# Mutations at a two-helix binder's interface with the Pathogenicity locus protein

## The surface and the starting design

The target is the Pathogenicity locus protein from Chloroflexota, possibly a single domain of it. The surface covered here has two contrasting characters. One side is strongly basic, with several arginines close together on a helix and the loop after it. The other is greasier, built around an exposed tryptophan with prolines on either side, and bordered by a short helical stretch that adds a tyrosine, a cysteine and an alanine.

Measured binding data play no part in this chapter: every structure and every effect on binding is computed.

Target sequence: MNDSARPDALRRLRTLRNIGPKMAADLLSLDIDSLEQMRSADPEALYEELRRRNGGRLDRCVLYAFRGAKYDVPWPECKDPFSPPK

Starting binder sequence: NNELEGLASLSPAARQKRLNKAYEKARKERKKAIDEYGEVSPEAEKALDKVDRIWAVAEKFMREHWAQ

A model of the two together, with the target as the first chain:
Amino acid sequence: MNDSARPDALRRLRTLRNIGPKMAADLLSLDIDSLEQMRSADPEALYEELRRRNGGRLDRCVLYAFRGAKYDVPWPECKDPFSPPK
Amino acid sequence: NNELEGLASLSPAARQKRLNKAYEKARKERKKAIDEYGEVSPEAEKALDKVDRIWAVAEKFMREHWAQ
Repeated sequence: MNDSARPDALRRLRTLRNIGPKMAADLLSLDIDSLEQMRSADPEALYEELRRRNGGRLDRCVLYAFRGAKYDVPWPECKDPFSPPK
Repeated sequence: NNELEGLASLSPAARQKRLNKAYEKARKERKKAIDEYGEVSPEAEKALDKVDRIWAVAEKFMREHWAQ
């Protein structure tokens, strides 16, 4: 219940590949607060919800960042077309 | 010297390569700091701050050169 949980969650999320302070806050707003939740999430769905919240406008580089965060893929390889590893 | 020194004088392709190399190195340094000093340590926090600073530059690069 205490607000100390938010700083801890943000610190954890900032450890994801391709995720800095701003995108960590975005992920937290989408109810992602752990590395395991990010691994279970759908980057496309996360991106579309943020885009919807931002009036239908959101740079696709956010999607590329989310792909790398979920799959641990370097950001230069996260553009379209994207083939998830394995 | 900063790994990002001289970045503006490079072509976009060279900047991308330099940024990714610096980012990956910083992430490895953080992992090493965690292994040696613990995740909740001044060394690990300093290393994470460096990762964040480099990522901010990489994110700006993507917005300027990949957004269409």

The binder is a small protein of two long helices joined by a loop, with a short tail. In the starting model, Glu45, Asp49 and Asp52 on its second helix form salt bridges with the target's Arg11 and Arg14, while Glu24 on the first helix pairs with the target's Arg17. Trp55, in the middle of the second helix, hydrogen-bonds to the backbone of the target's Asn18 and lies against Asn18, Ala65 and Trp75. Around the target's Trp75 gather Gln16, Asn20, Ala58, Phe61, Met62 and the tail residue Trp66. Each round below makes one mutation in the best design so far.

## V40E

This round replaces Val40, in the loop between the binder's helices, with glutamate. Computed binding goes up, and V40E is carried forward. Val40 has no lasting contact with the target. Glu40 makes only a slight one, with the target's Arg11, while the binder's Arg63 gains a salt bridge to the target's Asp59 some distance away. A likely reason is charge: an acidic side chain suits the basic surroundings of Arg11 better than a neutral, greasy one.

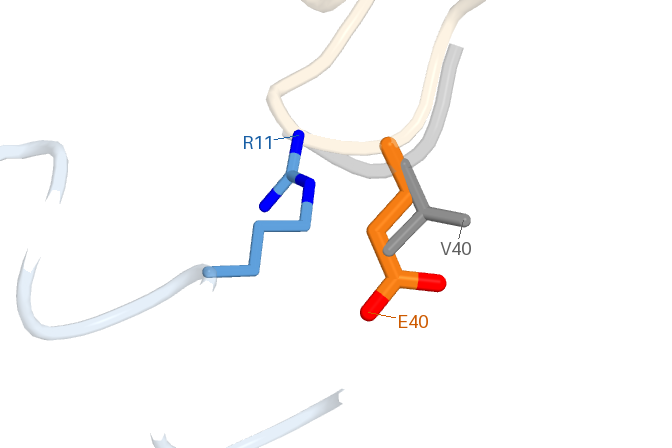
Close-up of V40E, with the old side chain in gray, the new one in orange and the target's Arg11 in blue. The close-ups each come from a single predicted structure, whose polar contacts are dashed; the text follows the consensus of the predictions, so the two can differ.

## E45K

Here Glu45, on the binder's second helix, becomes lysine. Predicted affinity decreases, so the mutation is dropped. Glu45 holds a salt bridge with the target's Arg11; Lys45 keeps no steady contact with the target at all. The mutation swaps a negative charge for a positive one in front of an arginine, and repulsion in place of attraction probably accounts for the loss.

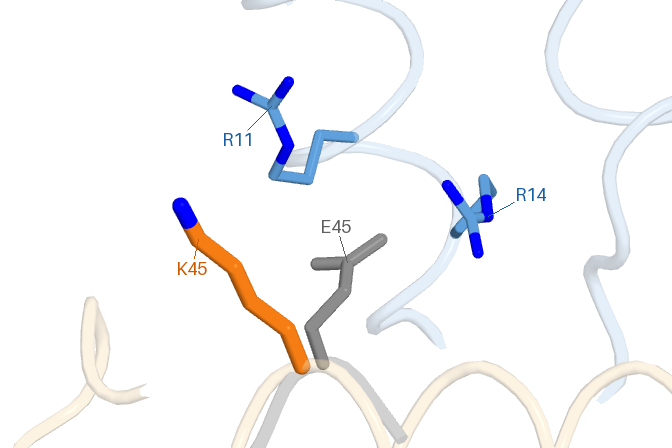
Close-up of E45K, with the target's Arg11 and Arg14.

## M62P

Met62, near the end of the binder's second helix, is changed to proline. Computed binding falls sharply, and the best design so far stands. Met62 sits against the target's Cys61 and Trp75, offering a flexible, greasy side chain to a greasy area. The proline variant cannot be placed reliably on the target, so its contacts are unknown. Proline generally disrupts a helix when placed within one, which may matter here as much as the lost methionine.

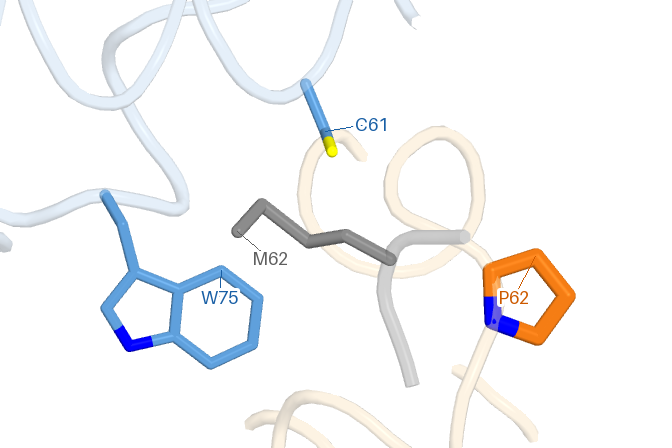
Close-up of M62P, the variant laid onto the earlier design's pose, with the target's Cys61 and Trp75.

## L48D

Leu48, on the face of the second helix that meets the target's arginines, becomes aspartate. The predicted cost is large, and leucine stays. Leu48 lies along the target's Arg14, whereas Asp48 makes only slight contact with it. Elsewhere, Arg30 loses its contact with the target's Thr15 and Glu45 loses its salt bridge with Arg11; Leu19 gains contact with Trp75, and Glu39 with Arg11. Opposite charge alone would favor aspartate beside an arginine, so the result suggests that this position depends more on leucine's greasy bulk.

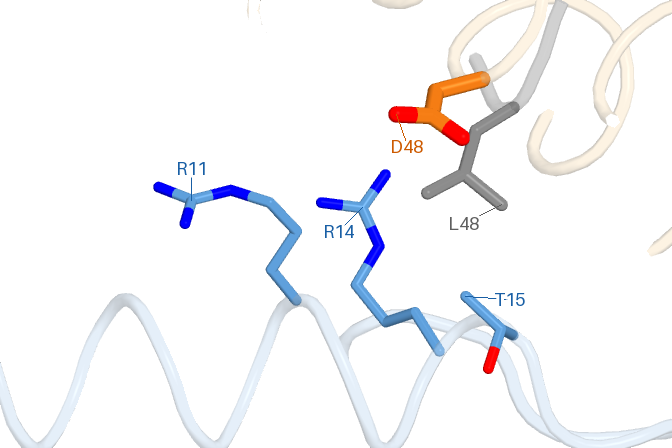
Close-up of L48D, with the target's Arg11, Arg14 and Thr15.

## W66Y

In this round Trp66, in the binder's tail, is exchanged for tyrosine. Predicted affinity increases, and W66Y joins V40E in the best design so far. Trp66 rests against the target's Tyr64, Trp75, Pro76 and Lys79; Tyr66 keeps all of these but Pro76. Other parts of the binder shift too. Gln68 now hydrogen-bonds to the target's Asp59 and to the backbone of Arg60, and Leu19 reaches Trp75, while Arg63 gives up its salt bridge with Asp59. The smaller ring still provides aromatic contact, and the new bonds from Gln68 may supply the gain, though the model does not separate the two.

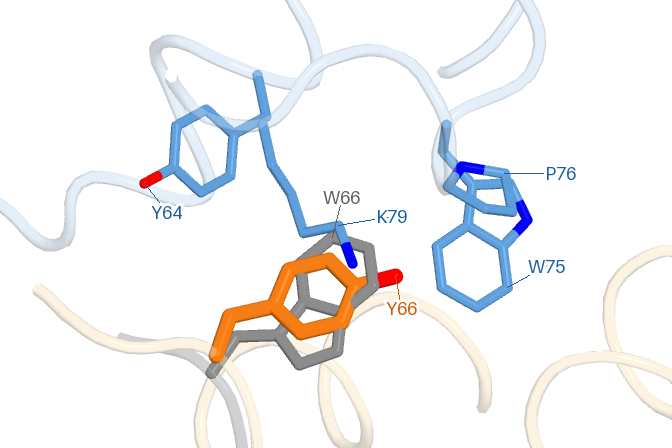
Close-up of W66Y, with the target's Tyr64, Trp75, Pro76 and Lys79.

## W55Q

Trp55, at the center of the second helix's contact with the target, becomes glutamine. Computed binding drops steeply, and the mutation is not kept. The tryptophan combines a hydrogen bond to the backbone of the target's Asn18 with broad contact against Asn18, Ala65 and Trp75. No dependable placement emerges for the glutamine variant, so what replaces those contacts cannot be said. Glutamine can hydrogen-bond, but it has no aromatic ring, and that missing surface is the likely problem.

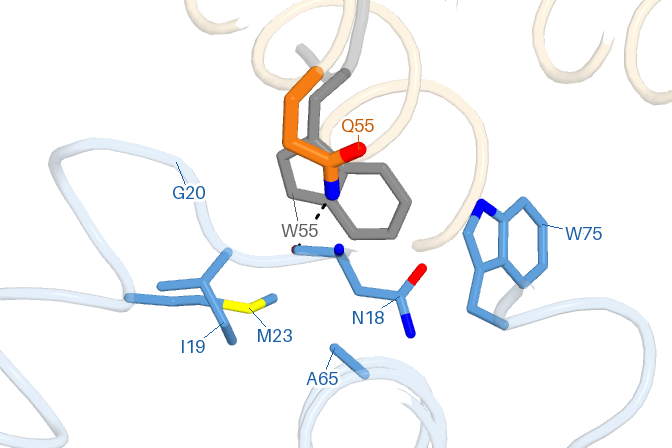
Close-up of W55Q, with the target's Asn18, Ile19, Gly20, Met23, Ala65 and Trp75.

## W55A

The same tryptophan is now cut back to alanine. Predicted affinity again decreases by a large margin, leaving the best design so far unchanged. Ala55 has only slight contact with the target's Gly20, and the hydrogen bond to Asn18 is gone. The damage spreads: Leu19, Asn20 and Ala58 all lose their contact with the target's Trp75, while Asp52 gains contact with Arg14. Alanine is greasy but small, so it seems that this site needs size as well as an apolar character.

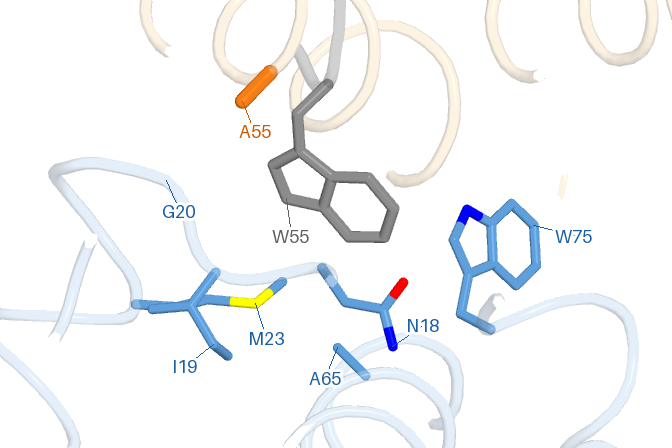
Close-up of W55A, with the target's Asn18, Ile19, Gly20, Met23, Ala65 and Trp75.

## E45D

Glu45 is revisited, this time with aspartate. Computed binding hardly moves, and glutamate is retained. Both side chains form a salt bridge with the target's Arg11. Aspartate is shorter by one carbon but carries the same negative charge, which plausibly explains why this mutation is tolerated when lysine at the same position is not.

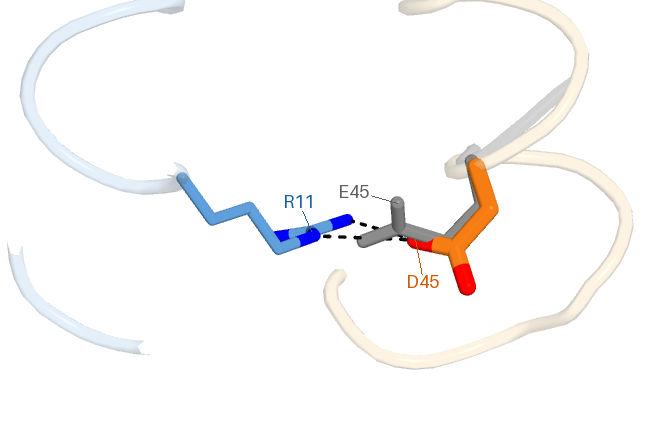
Close-up of E45D, with the target's Arg11.

## R30M

Arg30, on the binder's first helix, is replaced by methionine. Computed binding goes up, and R30M is added to the best design so far. Both the old and the new side chain rest against the target's Thr15. Around them, Tyr23 gains contact with Trp75, and Glu39 forms salt bridges with the target's Arg11 and Arg12, while Trp55 loses its contact with Ala65. With the direct contact unchanged, the benefit may come from removing a positive charge that faces an already basic surface.

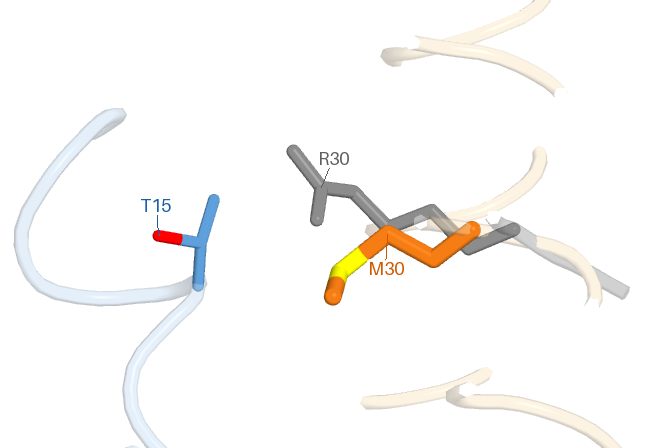
Close-up of R30M, with the target's Thr15.

## Y23Q

Tyr23, also on the first helix, becomes glutamine. Predicted affinity decreases, and tyrosine remains. Tyr23 hydrogen-bonds to the backbone of the target's Asn18 and lies against Trp75. Gln23 instead hydrogen-bonds to Trp75, losing the link to Asn18. Its neighbors suffer as well: Leu19 no longer touches Trp75, and Asn20 loses both its hydrogen bond and its contact there. One new polar bond apparently does not make up for an aromatic side chain beside a tryptophan.

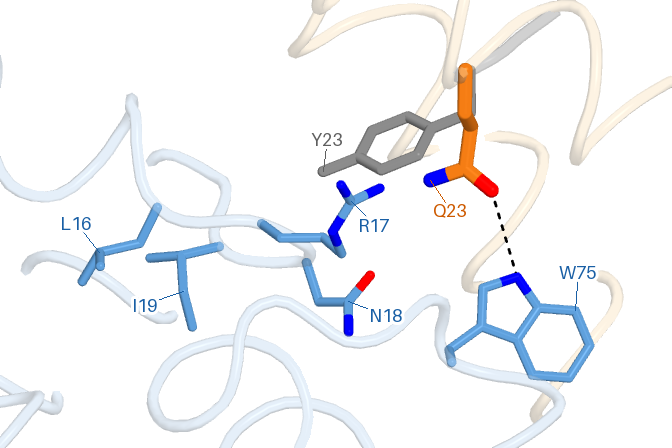
Close-up of Y23Q, with the target's Leu16, Arg17, Asn18, Ile19 and Trp75.

## E39D

Glu39, in the loop between the helices, is shortened to aspartate. The prediction is nearly level with the best design so far, which is kept. Glu39 forms salt bridges with the target's Arg11 and Arg12 and also lies against Arg11. In the variant those interactions disappear, and the backbone of Asp39 hydrogen-bonds to Arg11 instead. The new bond may offset part of the loss, but the contacts do not fully explain so small a change.

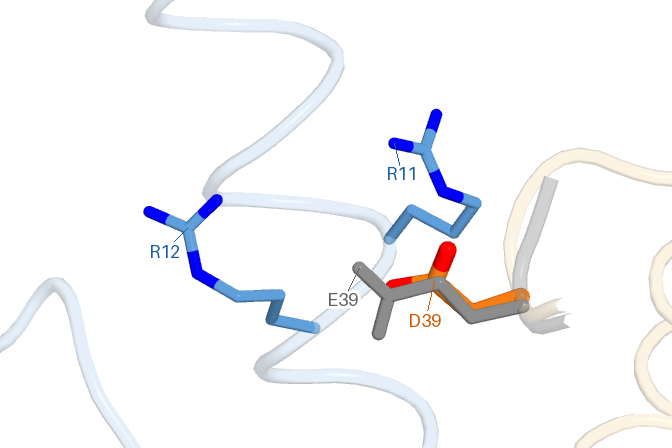
Close-up of E39D, with the target's Arg11 and Arg12.

## D52Q

Asp52, on the second helix, is changed to glutamine. Predicted affinity is essentially unchanged, and aspartate stays. Asp52 has a salt bridge with the target's Arg14 and touches Pro21. Gln52 lies against Arg14 and hydrogen-bonds to the backbone of Arg14 and Ile19. Meanwhile Glu45 and Asp49 lose their salt bridges with Arg14, Leu19 leaves Trp75, and Lys31 gains a salt bridge with the target's Asp72. Gains and losses seem to balance, with hydrogen bonds standing in for charge.

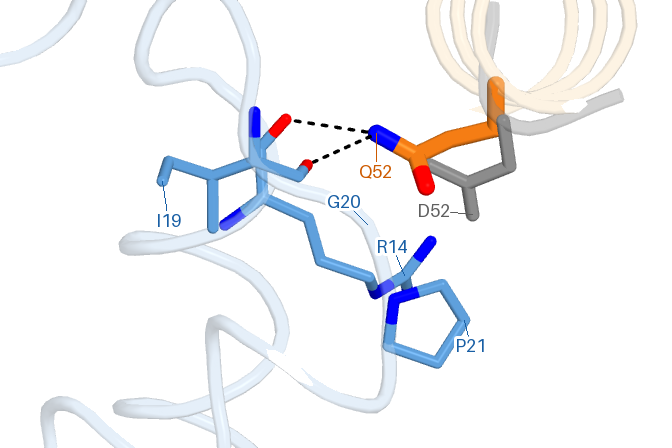
Close-up of D52Q, with the target's Arg14, Ile19, Gly20 and Pro21.

## N20H

Asn20, on the first helix, becomes histidine. Computed binding stays about where it was, so the mutation is not adopted. Asn20 hydrogen-bonds to the target's Trp75 and rests against Trp75 and Pro76; His20 gives these up and sits against Pro74. The ring's contact with proline may compensate for the lost hydrogen bond.

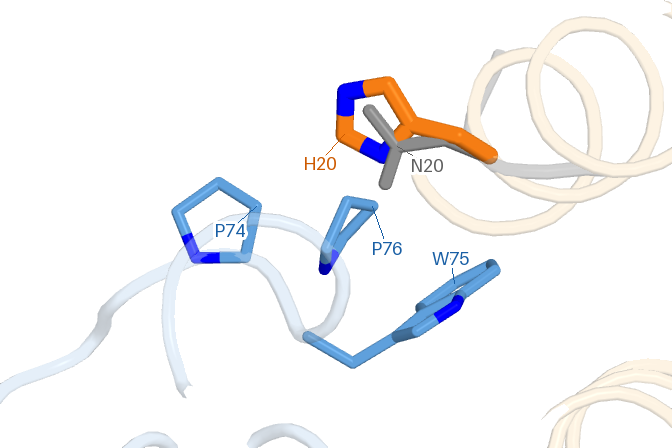
Close-up of N20H, with the target's Pro74, Trp75 and Pro76.

## A58I

Ala58, on the second helix, is enlarged to isoleucine. There is no clear predicted change, and alanine is kept. Either side chain lies against the target's Trp75. With isoleucine, however, Leu19 and Tyr23 lose their contact with that tryptophan, and Arg63 loses its contact with Cys61. Extra greasy bulk fits the chemistry of the site, but any benefit may be spent on displacing its neighbors.

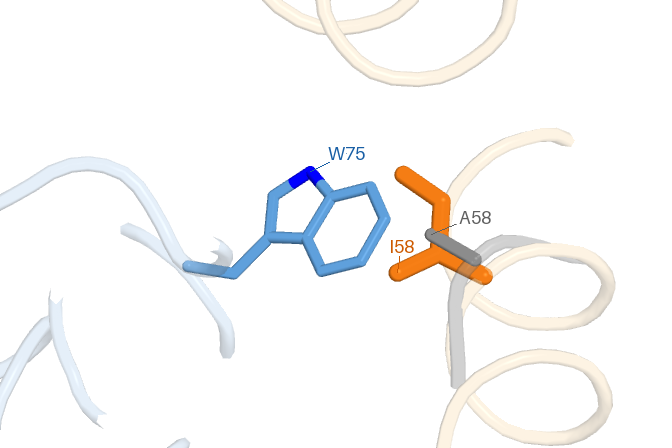
Close-up of A58I, with the target's Trp75.

## E40W

Position 40 comes up again, as Glu40 is replaced by tryptophan. The two designs are predicted to bind about equally well, and glutamate remains. Glu40 forms a salt bridge with the target's Arg11 but lies close to Asp8, which has the same charge. Trp40 spreads over Asp8, Arg11 and Arg12. Glu45 gains a salt bridge with Arg11 and Leu48 gains contact with it, while Glu39 loses its salt bridge there and Arg63 its contact with Asp59. Broad aromatic contact can seemingly replace a charge pair at this loop position.

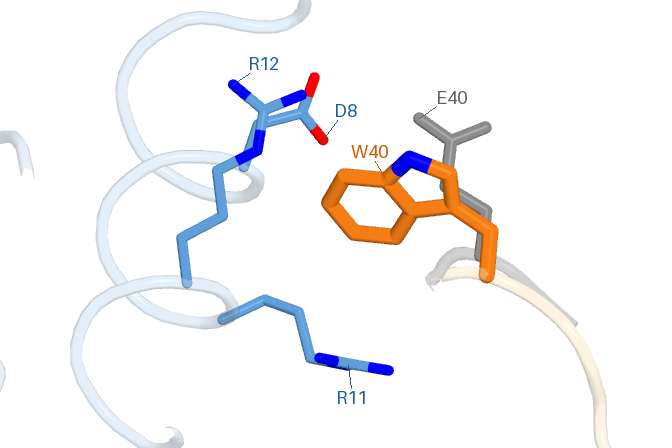
Close-up of E40W, with the target's Asp8, Arg11 and Arg12.

## R63K

Arg63, near the end of the second helix, becomes lysine. Computed binding is again much the same, and arginine stays. Arg63 touches the target's Asp59 and Cys61 and forms a salt bridge with Asp59; Lys63 keeps only the contact with Cys61. Trp55 gains contact with Ala65, while Met62 loses Tyr64. Lysine retains the positive charge, but since the salt bridge is lost, the contacts leave the even result largely unexplained.

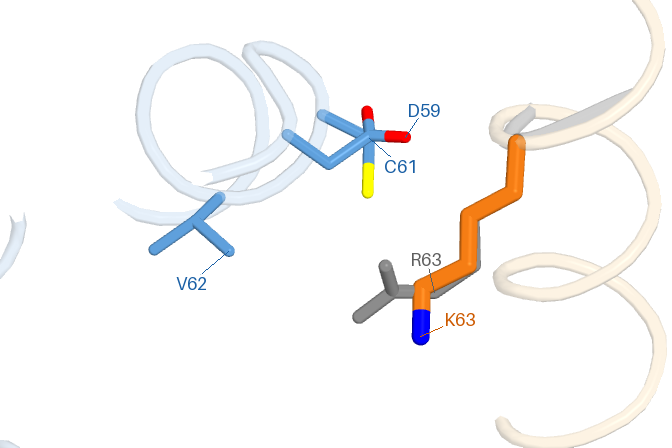
Close-up of R63K, with the target's Asp59, Cys61 and Val62.

## The final design

The overall best design is the starting binder with V40E, W66Y and R30M, and its computed binding is far better than that of the start.

Final binder sequence: NNELEGLASLSPAARQKRLNKAYEKARKEMKKAIDEYGEESPEAEKALDKVDRIWAVAEKFMREHYAQ

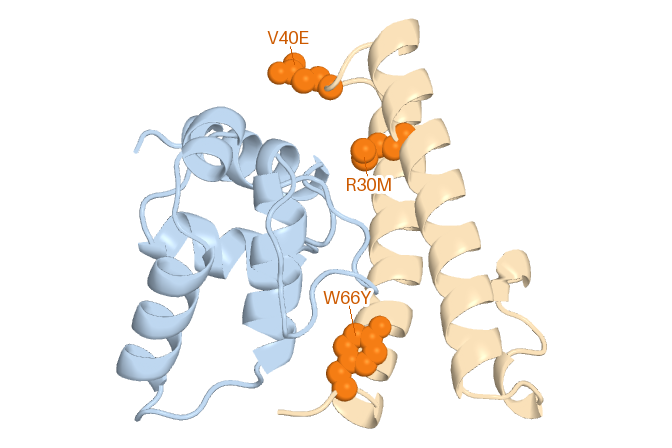
The whole final complex, with the target in pale blue, the binder in pale orange and the side chains that differ from the start as orange spheres.

## What this target wants from a binder

The predictions favor a binder that treats the two halves of this surface differently. Toward the greasy half, the clearest demand is at position 55, where a large aromatic side chain reaches the target's Asn18 and Trp75; both a small and a polar replacement are very costly. Position 23 also favors an aromatic residue over glutamine. In the tail, position 66 accepts either aromatic ring tried, with tyrosine ahead of tryptophan. Position 62 suits methionine, and proline is best avoided there, while position 58 tolerates both alanine and isoleucine against Trp75.

Toward the arginines, the predictions favor negative charge at position 45, where either acid serves and lysine does not. Charge is not the answer everywhere, though: position 48, beside Arg14, wants a greasy leucine rather than aspartate. Position 30, against Thr15, does better with neutral methionine than with arginine. In the loop, position 40 gains from glutamate over valine, yet tryptophan does equally well.

Positions 20, 39, 52 and 63 look more forgiving, at least toward the single replacement tried at each. The general advice is to protect the large aromatic contacts first, match the arginines with acids where they can pair, and avoid adding positive charge to the basic side.